Student: The target is GTP cyclohydrolase 1, the enzyme that begins pterin synthesis from GTP.

Its sequence is: MIDPEKIEQGVRLILEGIGEDALRPGLKETPRRIAELYRDLFRGLDPSLPRPLSLIEGEEFDEMIALAGVPFHSMCEHHFLPFFGKAHIAYIPKEGRMTGLSDLARMLDLYARRPQIQERLTSQLADRIVETLTPQGVMVVLEAEHLCLSMRGIKKPGVPIVTSAVRGIFRKNAKTRQEFLSLIRLDGPGR

The starting design, a 63-residue minibinder, is: NEDDKKDLTKEEALELALEIFQDSSYPDMITDVDDGLDPDRYWKVVLKRNPDGSIDYEMEFIG

Backbone model:
Amino acid sequence: MIDPEKIEQGVRLILEGIGEDALRPGLKETPRRIAELYRDLFRGLDPSLPRPLSLIEGEEFDEMIALAGVPFHSMCEHHFLPFFGKAHIAYIPKEGRMTGLSDLARMLDLYARRPQIQERLTSQLADRIVETLTPQGVMVVLEAEHLCLSMRGIKKPGVPIVTSAVRGIFRKNAKTRQEFLSLIRLDGPGR
Amino acid sequence: NEDDKKDLTKEEALELALEIFQDSSYPDMITDVDDGLDPDRYWKVVLKRNPDGSIDYEMEFIG
Repeated sequence: MIDPEKIEQGVRLILEGIGEDALRPGLKETPRRIAELYRDLFRGLDPSLPRPLSLIEGEEFDEMIALAGVPFHSMCEHHFLPFFGKAHIAYIPKEGRMTGLSDLARMLDLYARRPQIQERLTSQLADRIVETLTPQGVMVVLEAEHLCLSMRGIKKPGVPIVTSAVRGIFRKNAKTRQEFLSLIRLDGPGR
Repeated sequence: NEDDKKDLTKEEALELALEIFQDSSYPDMITDVDDGLDPDRYWKVVLKRNPDGSIDYEMEFIG
């Protein structure tokens, strides 16, 4: 559970540590504002939230189900700076085991709204679908910009980091992957 | 799902990275391909599109 008083104290210490006056008018409310913001940014750590992916069983359906281009943001655990971009998630059901599209989006928020690395986030999303739905296959692709890289000049600005995870038939079958990739667009021209 | 219990090979990772890059319009991409078992282990594939349309790449296993 998030402790706003601890967050406020920590932010005051950070402000002092960078050589600022935490009591000046522009900063005096900043600790409280950050504590409020972190409640939202890190709500995936709240153990009271229901676990995403409700299993829905129905008629046999074995076509690919895809959710593409969903915006997400997360916090890089190395430097505690944001990364953000788009998530693309597909699975092929087995024996009619499915979930709602809003459940996939809630799963994304649950795992993204925590200290993360992009590679782990990608794997966790794929593995949660495997664990809950036991599908024929899963493919997850995240594309994101990392402020911890852009702001430090380590990477050329605008070059995305793309991560992928494949399970089941998506691992085995290139044609199945191509079907999903044809449905998504890893950001448009202009760079 | 027996295949999901094994690390991706270098060849599998390269194939996947190229498929993703060829489907994109990015001139450059860094593609981290999940090894299947451990989120701290992955193939990093750095890809670049040349003016003639050919693709150069470099690969490194991280773990």

Where on the target does it sit?

Tutor: It lies along the target strand from Ile161 to Arg167, reaching helices that carry Glu119 on one side and Arg171, Arg177 and Leu181 on the other. All structures and binding effects here come from computation, not measurement.

Student: In which direction does the binder change D34L shift affinity?

Tutor: Upward; predicted affinity rises. Binder Asp34, on the first strand, hydrogen-bonds to target Ser123 and forms a salt bridge with Arg167. Leucine gives these up, keeps the backbone bond to target Ser164, and nestles against Glu119, Thr122, Ser164 and Ala165. Nonpolar packing seems worth more here than polar pairing, which must compete with water. D34L is carried forward.

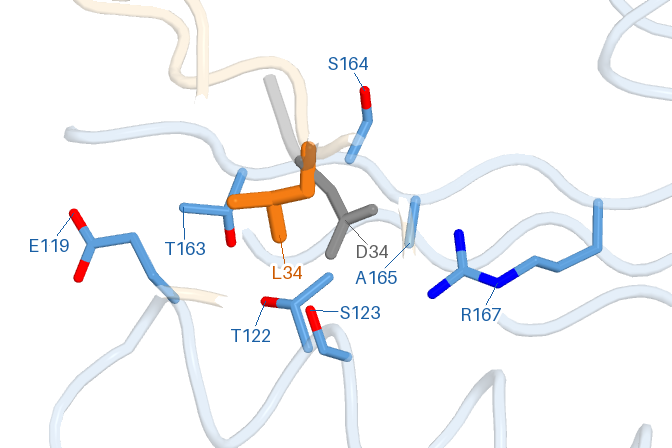
D34L beside target Glu119, Thr122, Ser123 and Arg167, with the old side chain gray, the new one orange and target residues blue. The close-ups each come from a single predicted structure, whose polar contacts are dashed; some don't hold up in repeat predictions, and the text doesn't count them.

Student: With E19M, D23G and Y26R, does the binder become less sticky toward the target?

Tutor: Yes, it is predicted to be less sticky than the best design so far. Binder Met19 rests against target Arg177 but cannot keep glutamate's salt bridge, and binder Gly23 loses only glancing contacts. Replacing binder Tyr26 removes hydrogen bonds to target Glu143 and Gly188 and puts a positive charge near target Arg191. Any of these could contribute, and none is kept.

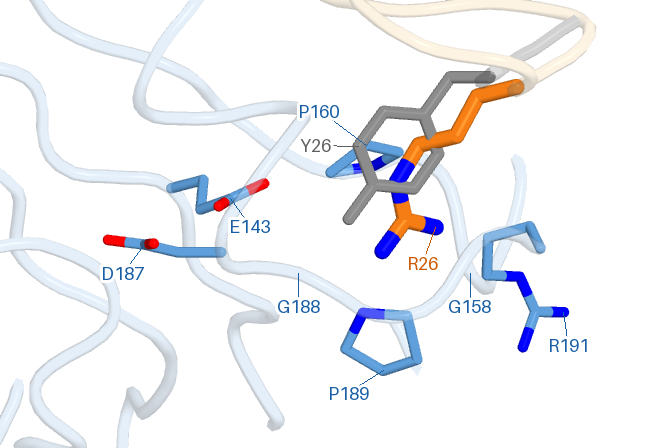
Y26R with target Glu143, Pro160, Gly188 and Arg191.

Student: Rate E12V as positive, negative or null for affinity.

Tutor: Negative, the prediction says. Glu12, on the binder's helix, forms a salt bridge with target Arg171, whereas the short, uncharged valine finds no lasting contact. Losing that charge pair probably explains the drop, so glutamate stays.

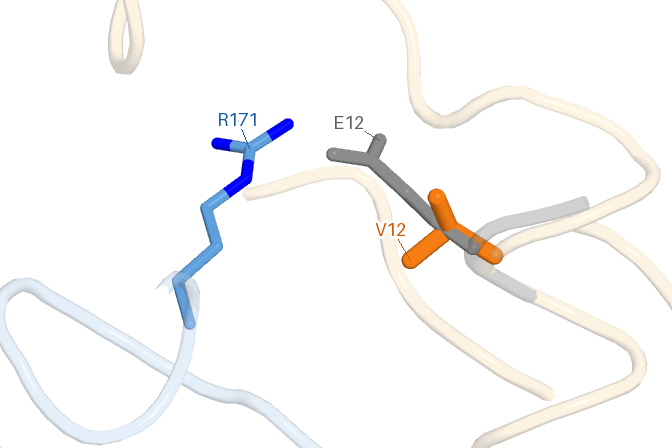
E12V with target Arg171.

Student: Does D32N help, hurt or come out neutral?

Tutor: Neutral, as modelled. Binder Asp32 sits near target Glu119, another negative charge. Asparagine hydrogen-bonds to that glutamate and preserves the backbone pairing with target Val162 and Ser164. The chemistry looks more comfortable, yet brings no clear gain, and this design is set aside.

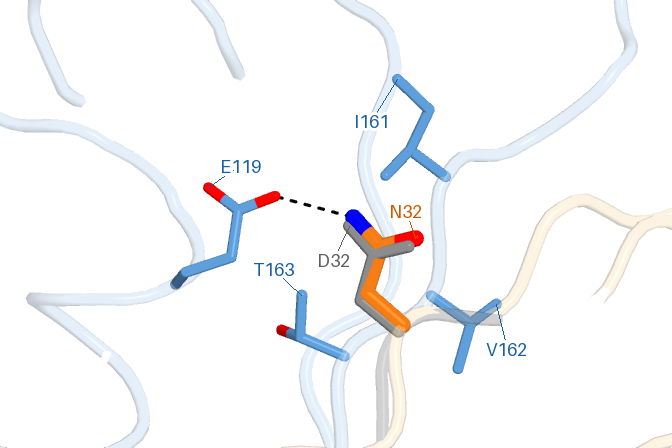
D32N with target Glu119, Val162 and Thr163.

Student: Which way do L8G, S24T and D28S together move affinity?

Tutor: Downward; predicted affinity falls steeply, and the binder can no longer be placed reliably. Beforehand, binder Leu8 leans on target Arg171, binder Ser24 meets target Leu186, and binder Asp28 grazes target Val159 and Pro160. Glycine may remove packing and loosen its loop, but the blame cannot be divided. All are dropped.

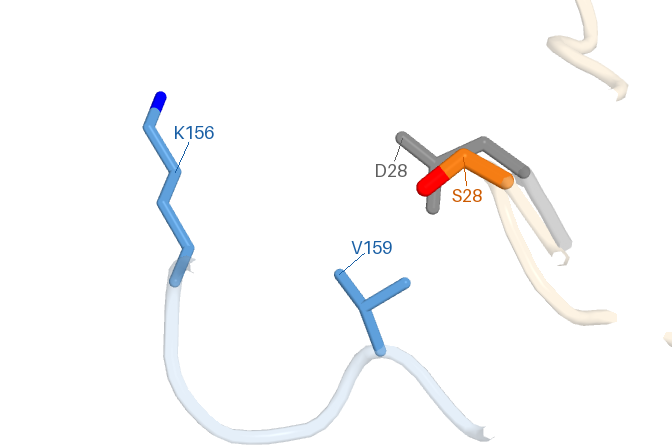
D28S with target Lys156 and Val159.

Student: Is the binder less sticky with E19L?

Tutor: Yes, less sticky in the prediction. Leucine cannot reproduce the salt bridge from binder Glu19 to target Arg177, and no dependable bound arrangement emerges. Together with the methionine design, this suggests that the position needs its charge more than a greasy surface. Glu19 stays.

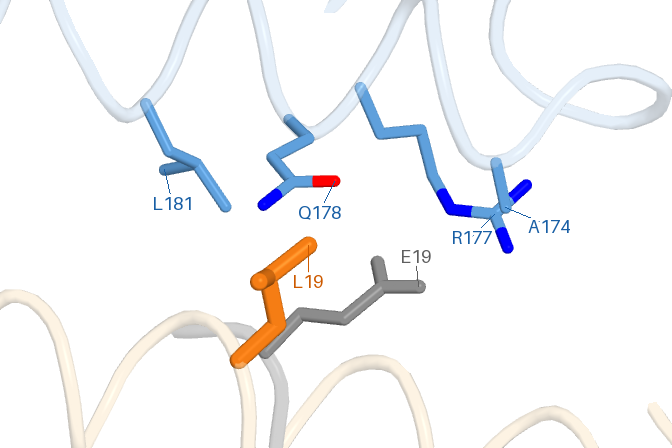
E19L with target Arg177, Gln178 and Leu181.

Student: Are D3E, T31L and D32N together positive, negative or null?

Tutor: Positive, by the computed result. Binder Glu3 keeps a backbone hydrogen bond to target Arg171. Binder Leu31 presses against target Val162, which threonine only brushes, and binder Asn32 replaces the like-charge encounter with target Glu119 by a hydrogen bond. Fuller packing may contribute, but with D32N neutral alone, credit belongs only to the combination. All three are carried forward.

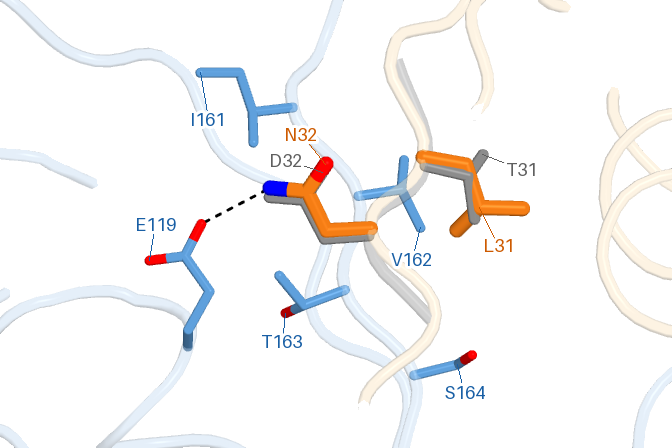
D32N and T31L with target Glu119, Val162 and Thr163.

Student: Rate L16I: helps, hurts or neutral?

Tutor: It helps predicted binding. Leu16, on the binder's helix, contacts target Val166; isoleucine keeps that contact and also reaches target Arg177. The side chains are equal in size, so branching nearer the backbone probably fits this surface better. L16I joins the best design so far.

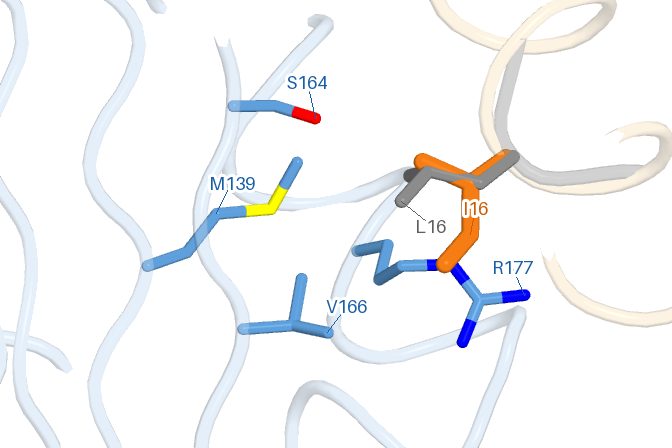
L16I with target Met139, Val166 and Arg177.

Student: Predict the direction in which D23A shifts affinity.

Tutor: Upward; affinity is expected to rise. Binder Asp23 lies against target Leu181, while alanine hardly reaches it, so added contact is no explanation. Perhaps it pays to remove a charge from beside a hydrophobic residue. Alanine also favors a helix, unlike the glycine in the earlier combination. D23A is kept.

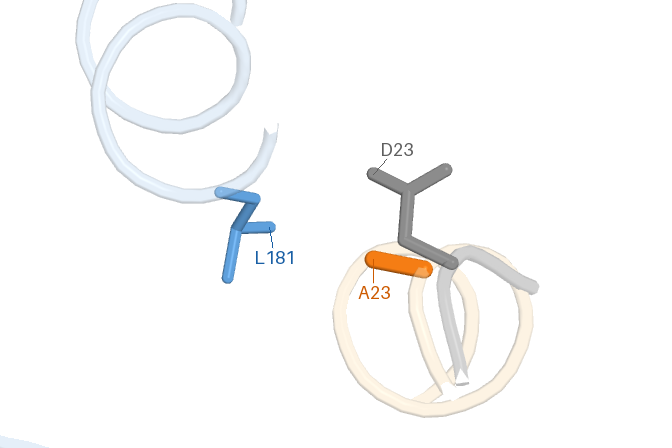
D23A with target Leu181.

Student: With L31R, N32S and Y42F, does the binder become less sticky?

Tutor: Yes, it is modelled as less sticky. Binder Arg31 trades leucine's packing against target Val162 and Thr163 for a hydrogen bond to Ser164. Binder Ser32 still hydrogen-bonds to target Glu119, and binder Phe42 still touches it, but nearby binder Leu34 and Pro39 lose some packing. The strand may sit less snugly, though no single change is isolated. None is kept.

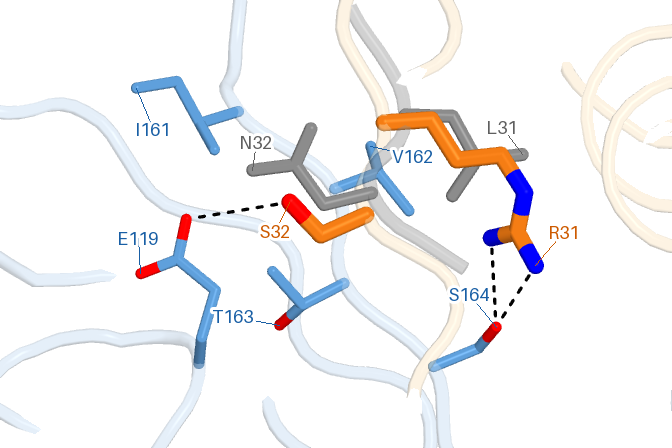
N32S and L31R with target Glu119, Val162 and Ser164.

Student: Rate E15V, I20F and Y26Q together as positive, negative or null.

Tutor: Strongly negative for predicted affinity. Binder Val15 forfeits glutamate's salt bridge to target Arg177, and binder Gln26 lacks tyrosine's hydrogen bonds to target Glu143 and Gly188. Binder Phe20 spreads beyond target Met139 and Leu181 to neighbors including Val141 and Leu186, yet binder Ile16 loses target Val166. The ring may wedge the helix away, or the lost polar contacts may dominate. The set is dropped.

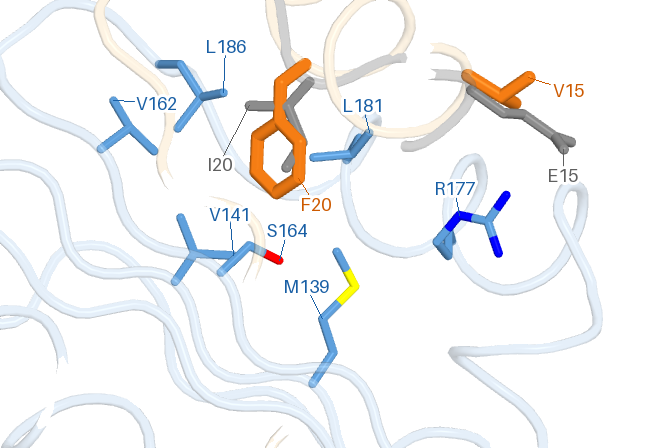
I20F and E15V with target Met139, Val141, Arg177 and Leu181.

Student: Does D28S alone help, hurt or come out neutral?

Tutor: Neutral, according to the prediction. Aspartate and serine both merely skim the target around Val159, and an added backbone bond from binder Ile30 to target Pro160 brings no clear benefit. This hints that the steep fall with L8G, S24T and D28S involves the other changes. Binder Asp28 stays.

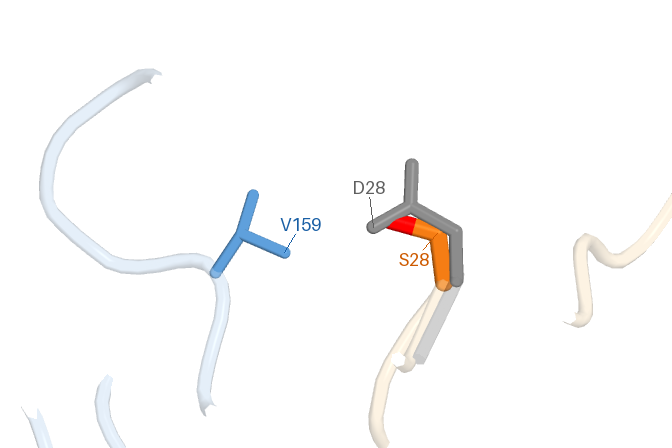
D28S with target Val159.

Student: In which direction does D35A move affinity?

Tutor: Upward; predicted affinity rises greatly. Binder Asp35, in a loop, has no stable target partner, and alanine only grazes target Arg171. Around it, binder Leu34 gains packing and binder Leu37 a backbone hydrogen bond, both with target Ser123. Farther off, binder Glu3 gains contact with target Lys172, while binder Asp7 loses its backbone bond to target Arg171. The loop may settle better without the aspartate, though these contacts do not fully explain so large a gain. D35A is carried forward.

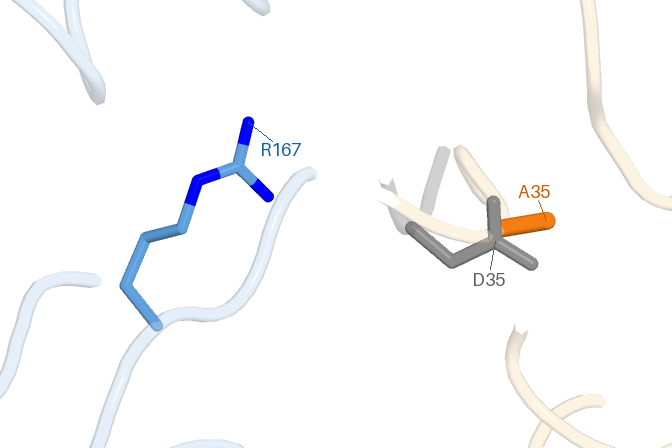
D35A with target Arg167.

Student: Does I30Y make the binder less sticky?

Tutor: No, it is expected to be about equally sticky. Binder Ile30 pairs through its backbone with target Pro160 and Val162. Tyrosine adds side-chain contact with target Lys155, Val159 and Ile161 but loses the Pro160 bond. These effects may cancel, and isoleucine stays.

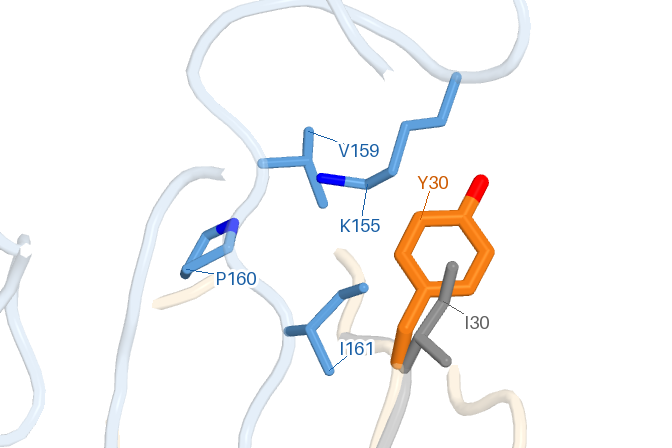
I30Y with target Lys155, Val159, Pro160 and Ile161.

Student: Is G36Q positive, negative or null for affinity?

Tutor: Negative, by a wide predicted margin. Binder Gly36 makes a backbone hydrogen bond to target Arg167. Glutamine loses it and scarcely meets the target, while binder Leu37 and Pro39 lose their contacts with target Ser123. Glycine allows backbone angles that other residues resist, and this loop probably needs that freedom. Gly36 stays.

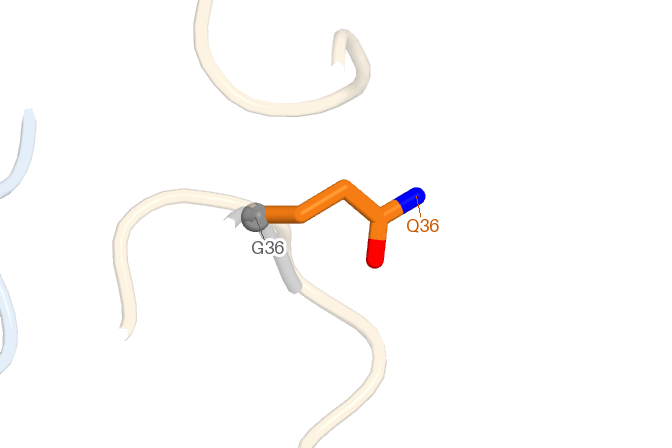
G36Q, with no target residue near enough to be drawn.

Student: Rate E3D: helps, hurts or neutral?

Tutor: Neutral for computed affinity. Either acid at binder position 3 forms a salt bridge with target Lys172 and a backbone bond to target Arg171. Side-chain length seems to matter little here, and the best design so far keeps glutamate.

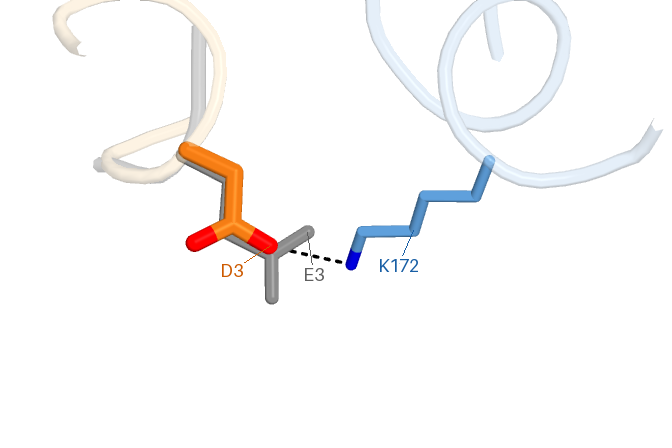
E3D with target Lys172.

Student: Which way does I16N shift affinity?

Tutor: Downward; predicted affinity drops sharply. Binder Ile16 fits against target Val166 and Arg177, but with asparagine there is no trustworthy placement of the binder. A polar amide is presumably costly to tuck into a spot that accepts leucine and prefers isoleucine. Ile16 stays.

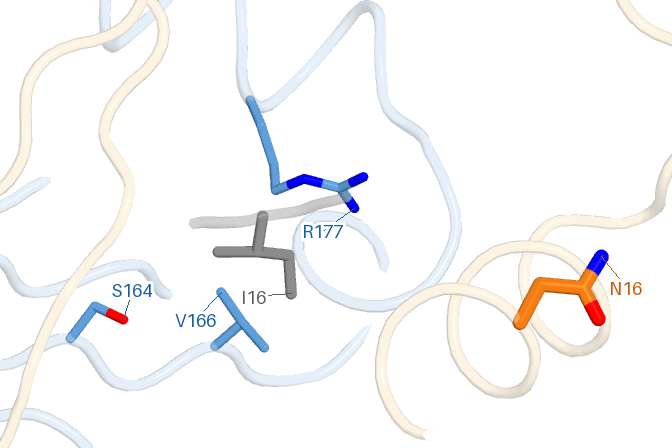
I16N laid onto the earlier design's pose, with target Ser164, Val166 and Arg177.

Student: With Q22R, L31V and K48R, is the binder less sticky?

Tutor: No, about equally sticky as modelled. Binder positions 22 and 48 have no persistent target contact before or after. Binder Val31 only brushes target Val162, where leucine lies against both Val162 and Thr163, so that packing seems dispensable in this combination. These changes are not adopted.

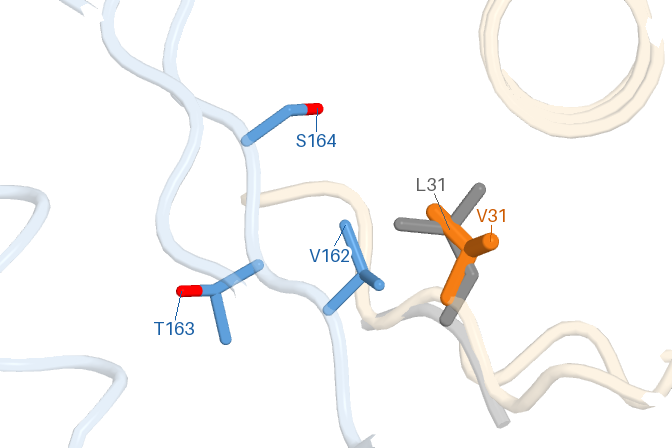
L31V with target Val162, Thr163 and Ser164.

Student: Which design is best overall?

Tutor: The one carrying D3E, L16I, D23A, T31L, D32N, D34L and D35A. It is predicted to bind far better than the start, and its interface is modelled with confidence.

Its sequence is: NEEDKKDLTKEEALEIALEIFQASSYPDMILNVLAGLDPDRYWKVVLKRNPDGSIDYEMEFIG

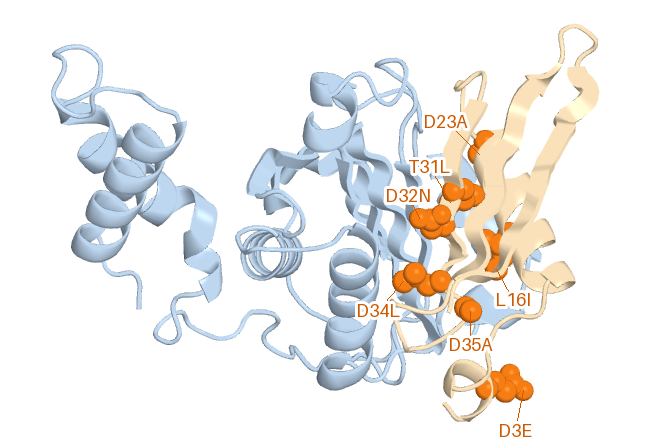
The whole final complex, with the target pale blue, the binder pale orange and side chains that differ from the start as orange spheres.

Student: What does this target want from a binder?

Tutor: The predictions favor a binder strand whose positions 30, 32 and 34 pair backbone to backbone with target Pro160, Val162 and Ser164. They prefer leucine to aspartate at binder position 34, followed by a small, uncharged alanine at 35 and glycine at 36, where the loop meets target Ser123 and Arg167. Binder Leu31 and Asn32 suit the strand, though neither is shown to be essential.

On the binder's helix, they favor hydrophobic Ile16 against target Val166, retain Ile20 against target Met139 and Leu181, and prefer alanine at 23. Acids belong where they face the target's helical arginines: binder Glu12 with target Arg171, and binder Glu19 with target Arg177. Binder Glu15, also paired with that arginine, and binder Tyr26, bonded to target Glu143 and Gly188, look worth keeping, though their evidence, like that for Ile20, comes from combined changes.

The predictions disfavor a polar residue at binder position 16, nonpolar replacements at 12 or 19, and glutamine in place of Gly36. Extra bulk, as at binder position 30, is no advantage merely because it touches more of the target.